The binder covers a largely helical patch of a galectin from Bacteroidia, where nonpolar side chains lie among charged ones, bordered by loops and a strand tryptophan.

Target sequence: MVLSFNQNFPEKIINGTKIHTIHQDTTGRWKAGMKIQFATGARTEAYNQFHEAECTGVQDIEIRYTDMRGAVEIYIDGKHLGTWHRFMPPRSVNVADVLRLAVNDGFEGVTEFLNWFQRDFKGKVIHWTDVRY

The starting 67-residue minibinder: SKSPAQRRRENENMARLDRKIIKYLKELIAIELANPDPSEEDREYIRSLESQLARVEREYAEIRGLL

Modelled complex:
């Protein structure tokens, strides 16, 4: 099955710094054992497959924006991973685990990750390594 | 299954990420320790950061042993 990416991610996928992707996957199509075809320009004339891997697993993710001082809560498989505070530097929870998620998803840090996921989000972490949250 | 070269690359990437996390946690702890009159809430937060730091430093040391 094909996963389409922004042009910023192919190098990071190939060099192994991006080790998963976060996708809505509303119908739950992704499962361990499936082949991943990594591409840019999906459904366009500029379609280009640049990599292949095997899906090693899928975890549920929820990103929940709260009204409380710019707090963003992150859940993996229904378990609270951590909370990040965007606007006031109050006490973020499990900053280590939130930062690990963001960098493993191909971002420089949590700020860039949340600039990509700017609203409430519910979906899947699609893995192609053994790393889990 | 993974090749030895693939495993080494993964461990190098994990170690690099752990160094980034360790640096960030140390910066946060330094900010908190600059407060000369910490509340109970401040002390609990420092303990939380120190706990995370210890966990990541143990992970980093284990990965360094694989490289």
């Amino acid at each position: 099955m094909v996963l389409s990416f922004n042009q910023n991610f192919p190098e990071k996928i190939i060099n192994g710094t991006k080790i998963h992707t976060i996708h809505q996957d509303t119908t739950g199509r992704w499962k361990a054992g499936m082949k991943i075809q990594f591409a840019t320009g999906a459904r366009t004339e500029a379609y280009n497959q640049f990599h292949e891997a095997e899906c090693t697993g899928v975890q549920d993710i929820e990103i929940r924006y709260t009204d409380m001082r710019g707090a963003v809560e992150i859940y993996i498989d229904g378990k609270h991973l951590g909370t990040w505070h965007r606007f006031m530097p109050p006490r973020s929870v499990n900053v280590a685990d939130v930062l690990r998620l963001a960098v493993n998803d191909g971002f420089e840090g949590v700020t860039e990750f949340l600039n990509w996921f700017q609203r409430d989000f519910k979906g899947k972490v699609i893995h192609w390594t053994d790393v889990r949250y | 299954s993974k090749s030895p070269a693939q495993r080494r690359r993964e461990n190098e990437n994990m170690a690099r990420l752990d160094r980034k996390i360790i640096k960030y946690l140390k910066e946060l702890i330094a900010i908190e320790l600059a407060n000369p009159d910490p509340s109970e809430e401040d002390r609990e937060y420092i303990r939380s950061l120190e706990s995370q730091l210890a966990r990541v430093e143990r992970e980093y040391a284990e990965i360094r042993g694989l490289l």

All structures and binding effects here are computed, not measured. Mutated residues belong to the binder, and the partners they touch to the target. The parent is the best design so far.

## Round 1

Phenylalanine goes in place of Tyr24, which rests against Trp84, Val95 and Leu99, and methionine in place of Glu59, which pairs with Arg100. With these mutations, affinity will probably increase. Phe24 keeps the same partners, while Met59 only grazes Arg100. Shedding the hydroxyl may suit this nonpolar patch, though neither mutation is tested alone. Both carry forward.

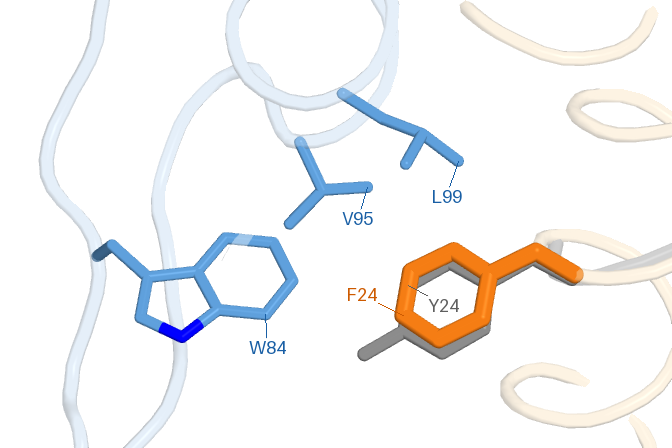
Phenylalanine (orange) in place of Tyr24 (gray), with target Trp84, Val95 and Leu99 (blue). These views use one predicted model apiece and draw its polar contacts as dashes; the text follows the consensus of the predictions, so the two can differ.

## Round 2

Phenylalanine replaces Leu17, which touches Arg100 and Val103, and arginine replaces Gln52, which hydrogen-bonds to the Val95 and Ala96 backbone. Proline and tryptophan replace Asp18 and Arg55, salt-bridged to Arg100 and Asp97 respectively. Predicted affinity sinks far below the parent's. No reliable pose emerges; proline may disrupt the first helix.

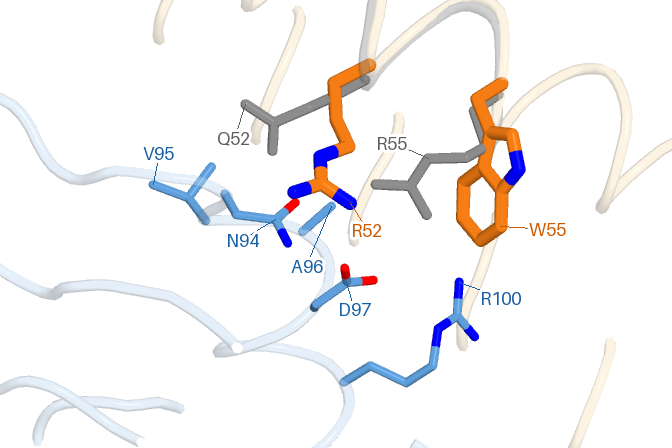
Arginine and tryptophan in place of Gln52 and Arg55, overlaid on the parent's pose, with target Val95, Ala96 and Asp97.

## Round 3

Methionine goes in place of Asn13, which hydrogen-bonds to the Asn15 and Gly16 backbone, and arginine in place of Tyr45, which lies against Arg91. The variant is modelled as a severely compromised binder. Met13 touches Thr17 instead, and Arg45 sits against Arg91, which loses its salt bridges to binder Glu32 and Asp42. Lost hydrogen bonds and charge repulsion may both contribute.

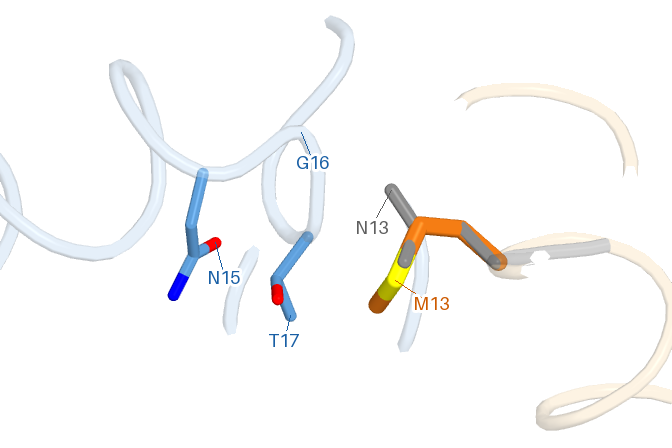
Methionine in place of Asn13, with target Asn15, Gly16 and Thr17.

## Round 4

Tryptophan goes in place of Leu17, beside Arg100 and Val103, and tyrosine in place of Arg55, Asp97's partner. Set against the parent, computed binding is far inferior. The binder's placement is uncertain; ring bulk or the missing salt bridge could be responsible.

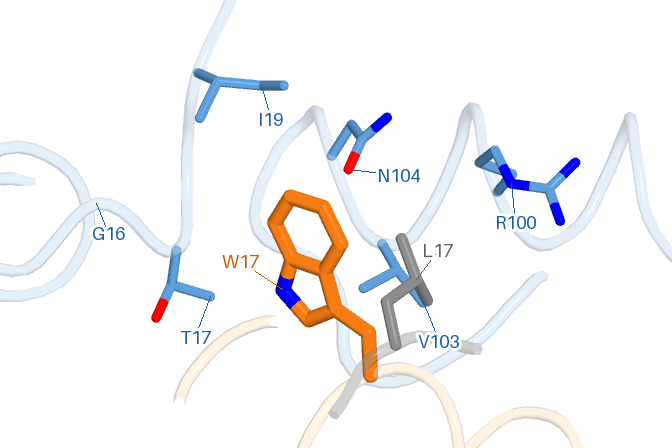
Tryptophan in place of Leu17, with target Arg100, Val103 and Asn104.

## Round 5

Lysine replaces Arg9, which grazes Asn15, and tyrosine replaces Phe24 on the Trp84 patch. Proline replaces backbone-bonding Gln52, and glutamine replaces Arg55 opposite Asp97. Introduced into the parent, these produce a large predicted loss in binding. Pro52 and Gln55 hold no lasting contacts, and Tyr24 loses Leu99. Proline probably also strains the second helix.

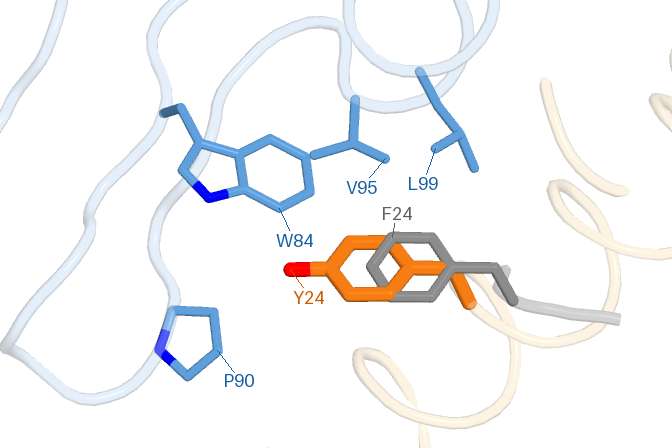
Tyrosine in place of Phe24, with target Trp84, Val95 and Leu99.

## Round 6

Leucine goes in place of Ile21, nestled against Ala96, Leu99 and Arg100. Phenylalanine, tryptophan and lysine replace Leu17, Tyr45 and Arg55, which meet Val103, Arg91 and Asp97 respectively. Affinity is expected to decrease sharply. Without a dependable pose, contacts cannot say why.

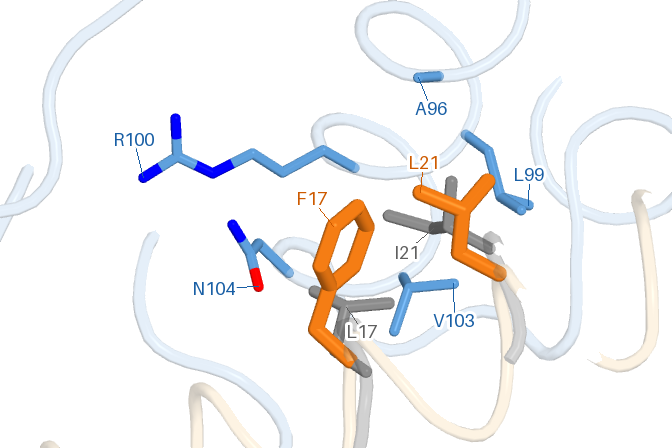
Phenylalanine and leucine in place of Leu17 and Ile21, with target Leu99, Arg100 and Val103.

## Round 7

Tyrosine goes in place of Glu41, which skims Arg91, and aspartate in place of Tyr45, which leans on it. Predicted affinity stays about level with the parent's. Asp45 still touches Arg91 and hydrogen-bonds to Ser92, perhaps offsetting the loss of binder Glu32's salt bridge to Arg91. Neither mutation is kept.

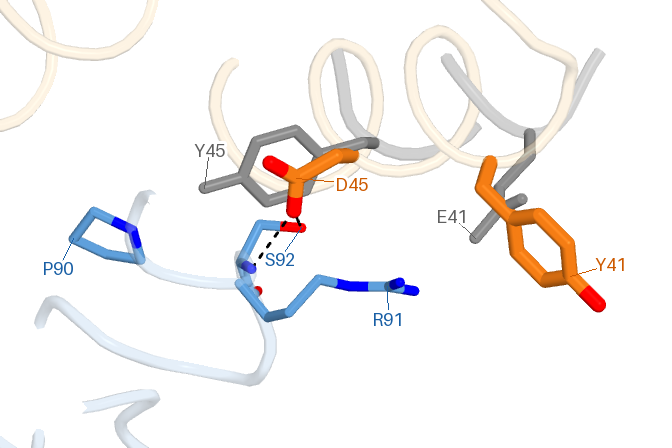
Tyrosine and aspartate in place of Glu41 and Tyr45, with target Pro90, Arg91 and Ser92.

## Round 8

Lysines replace Leu17 and Ile21, both against Arg100. Glutamate replaces Arg9 and glutamine replaces Glu41, which brush Asn15 and Arg91 respectively. The variant is predicted to be a much weaker binder. It finds no settled pose, plausibly because Lys21 brings positive charge into a nonpolar site beside Arg100.

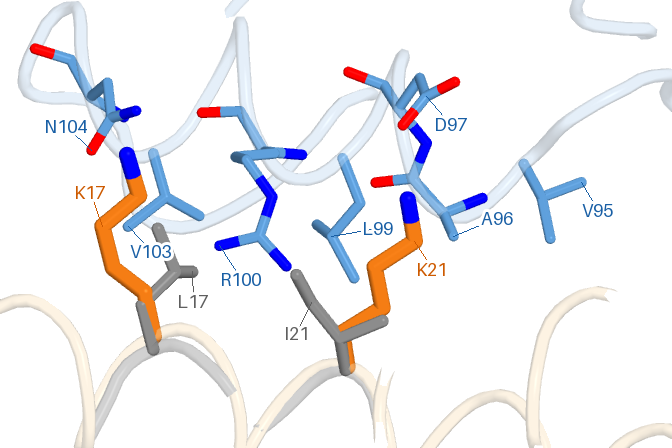
Lysines in place of Leu17 and Ile21, overlaid on the parent's pose, with target Leu99, Arg100 and Val103.

## Round 9

Glutamines go in place of Ile21, on Ala96, Leu99 and Arg100, and Val56, which just reaches Ala96 and Arg100. Beside the parent, modelled binding is far inferior. No trustworthy pose results; polar amides probably substitute poorly for nonpolar packing here.

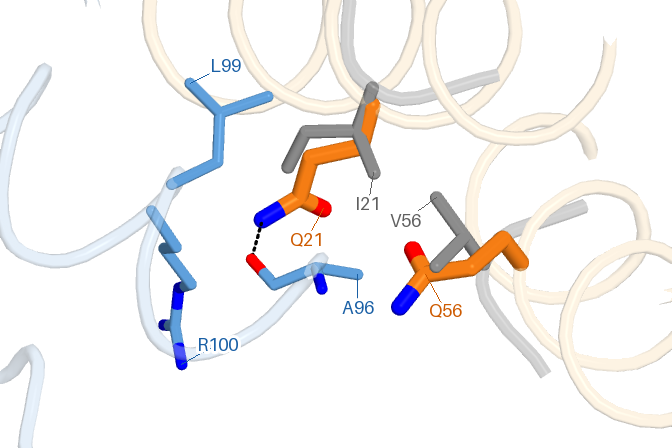
Glutamines in place of Ile21 and Val56, with target Ala96, Leu99 and Arg100.

## Round 10

Phenylalanines replace Asn13, bonded to the Asn15 loop, and Ile21, against Leu99. Tryptophan replaces Asp42, paired with Arg91, and isoleucine replaces Gln52, bonded to Val95 and Ala96. Together they produce a large computed loss in binding. The pose is unresolved, but Phe13 and Ile52 cannot make side-chain hydrogen bonds, which may matter.

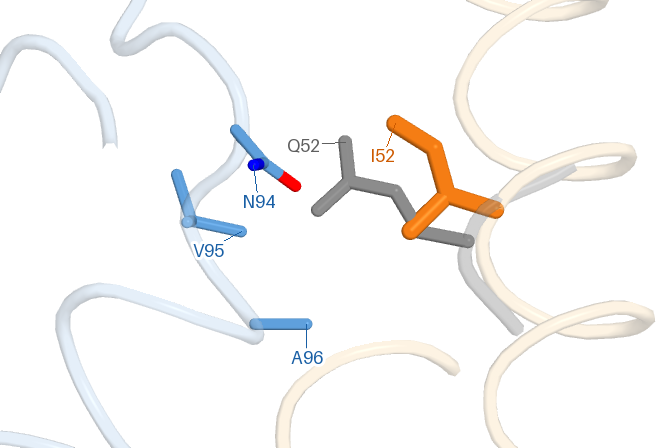
Isoleucine in place of Gln52, overlaid on the parent's pose, with target Asn94, Val95 and Ala96.

## Round 11

Arginine goes in place of Leu17, on Arg100 and Val103, and methionine in place of Leu25, which grazes Val95 and Ala96. Affinity is expected to stay put. Arg17 retains Val103 and hydrogen-bonds to Gly16 and Asn104, while Met25 meets Ala96 and Leu99. These gains may be cancelled by binder Asn13 and Asp18 losing their polar contacts. The parent stays.

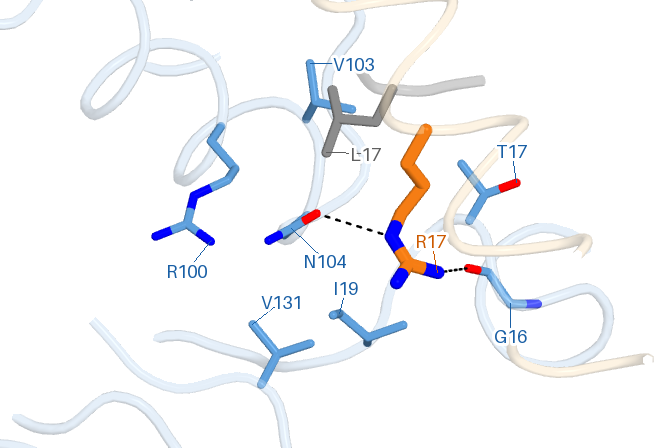
Arginine in place of Leu17, with target Gly16, Val103 and Asn104.

## Round 12

Tyrosine replaces Lys2, which skims Thr129 and Asp130, and valine replaces Leu25, loosely beside Val95 and Ala96. Predicted affinity remains about level, and the parent is retained. Tyr2 hydrogen-bonds to the Trp128 backbone, and Val25 remains marginal. A bond from a potentially mobile loop may add little.

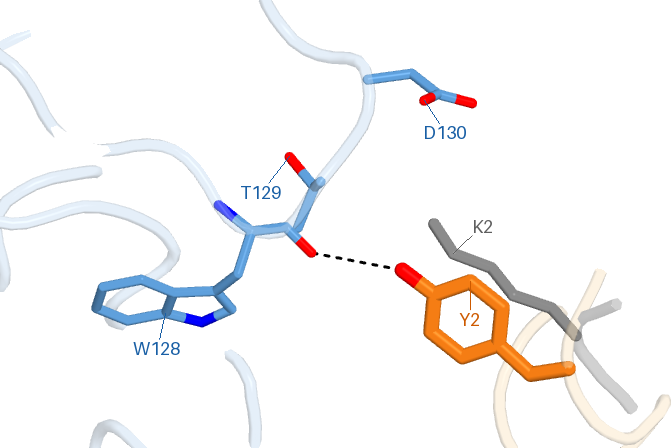
Tyrosine in place of Lys2, with target Trp128, Thr129 and Asp130.

## Round 13

Leucine and glutamate replace Glu10 and Met14, neither in lasting contact. Asparagine and valine replace Asp18 and Asp42, salt-bridged to Arg100 and Arg91 respectively. The variant is modelled as an improved binder. Leu10 meets Thr129, Val42 meets Pro90, Asn18 hydrogen-bonds to Arg100, and Glu14 stays free. Binder Glu41 takes over Arg91 as Glu32 lets go. Added nonpolar packing may help, though no mutation is isolated. All four carry forward.

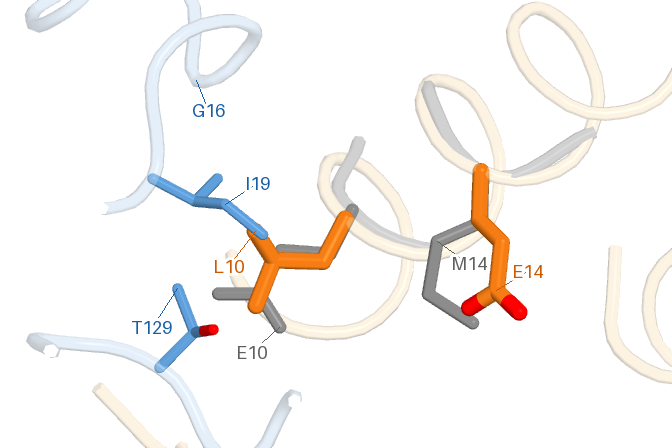
Leucine and glutamate in place of Glu10 and Met14, with target Gly16, Ile19 and Thr129.

## Round 14

Aspartate goes in place of Asn13 and alanine in place of Gln52, both hydrogen-bonded to target backbone. Against the parent, predicted binding is far inferior. No credible pose appears, possibly because neither new side chain can donate a hydrogen bond.

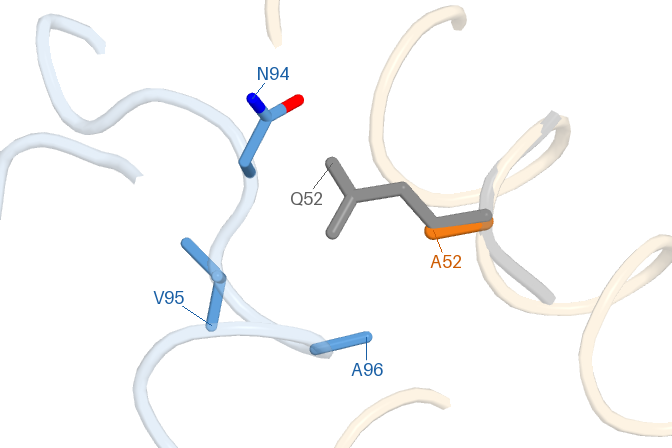
Alanine in place of Gln52, with target Asn94, Val95 and Ala96.

## Round 15

Tryptophan replaces Leu17 and asparagine replaces Lys20. Both old residues touch Val103, and Lys20 also bonds to the Glu108 backbone. The pair produces a steep predicted loss in binding. Placement is unreliable; the rigid ring may fit poorly where flexible arginine is tolerated, and asparagine may fall short of Glu108.

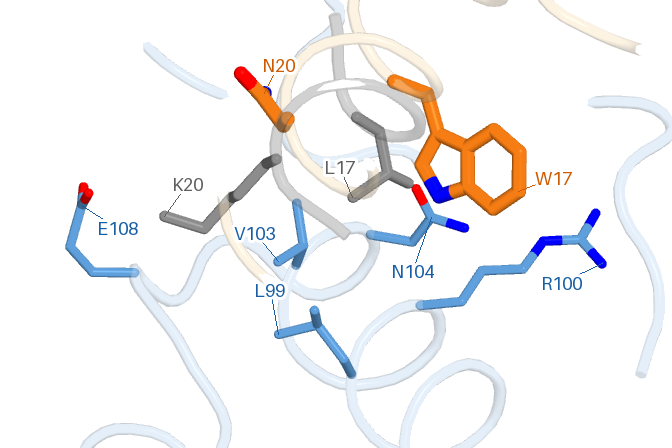
Tryptophan and asparagine in place of Leu17 and Lys20, with target Val103 and Glu108.

## Round 16

Glutamines replace Arg9 and Glu57, and methionines replace Lys2 and Arg64. Only Arg9 has a regular partner, Asn15. Affinity is expected to hold roughly steady. Gln9 hydrogen-bonds to the Asn15 backbone and Met2 reaches Thr129, contacts perhaps too peripheral to matter. None is kept.

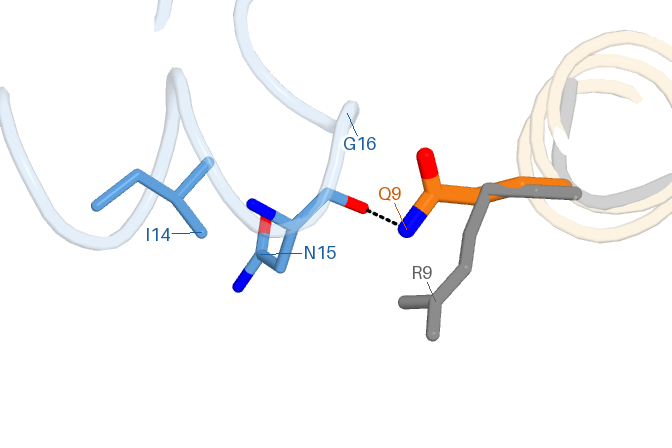
Glutamine in place of Arg9, with target Ile14, Asn15 and Gly16.

## Round 17

Isoleucine goes in place of Phe24, on Trp84, Val95 and Leu99, and lysine in place of Leu49, which brushes Val95. Computed affinity falls far below the parent's. Ile24 keeps only Leu99, and Lys49's hydrogen bonds to the Pro90 and Ser92 backbone apparently fail to compensate.

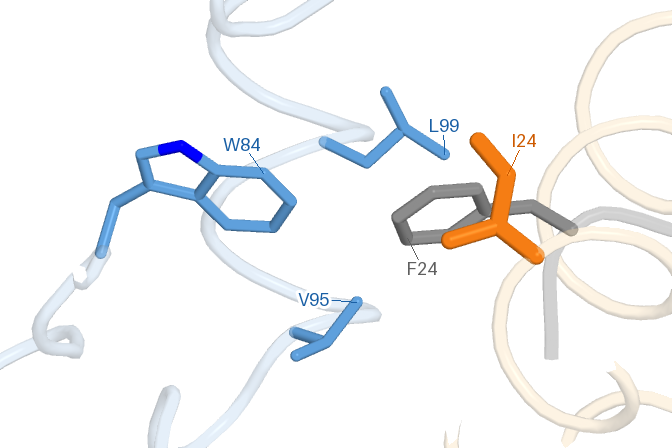
Isoleucine in place of Phe24, with target Trp84, Val95 and Leu99.

## What the target favors

The best design comes from round 13, includes round 1's mutations, and is predicted to bind far better than the start.

Its sequence: SKSPAQRRRLNENEARLNRKIIKFLKELIAIELANPDPSEEVREYIRSLESQLARVERMYAEIRGLL

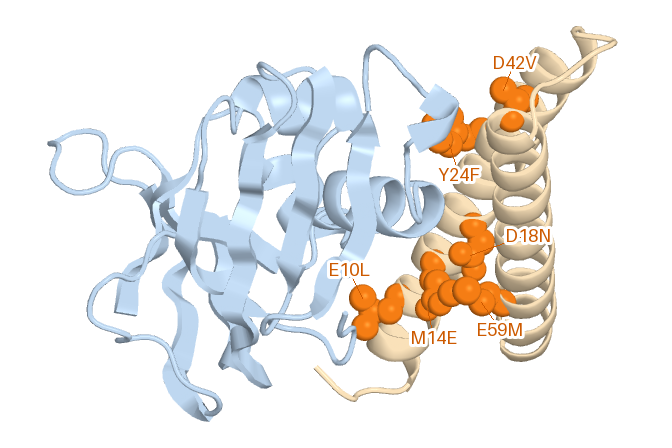
The final complex, with the target pale blue, the binder pale orange and side chains changed from the start as orange spheres.

Because mutations always come in groups, single-position preferences are inferences. The predictions favor a nonpolar center on the binder's first helix: Phe24 against target Trp84, Val95 and Leu99, Ile21 against Ala96 and Leu99, and Leu17 against Val103, where arginine is also tolerated. Around it they favor the binder amides Asn13 and Gln52 bonding to target backbone, Lys20 reaching target Glu108, and Arg55 pairing with target Asp97. The salt bridges from binder positions 18, 42 and 59 appear dispensable, and nonpolar residues at 10 and 42 may help.

On the binder, the predictions argue against helix prolines, aromatic rings at 17, polar or reshaped side chains at 21, losing the ring at 24, and positive charge at 45 facing target Arg91.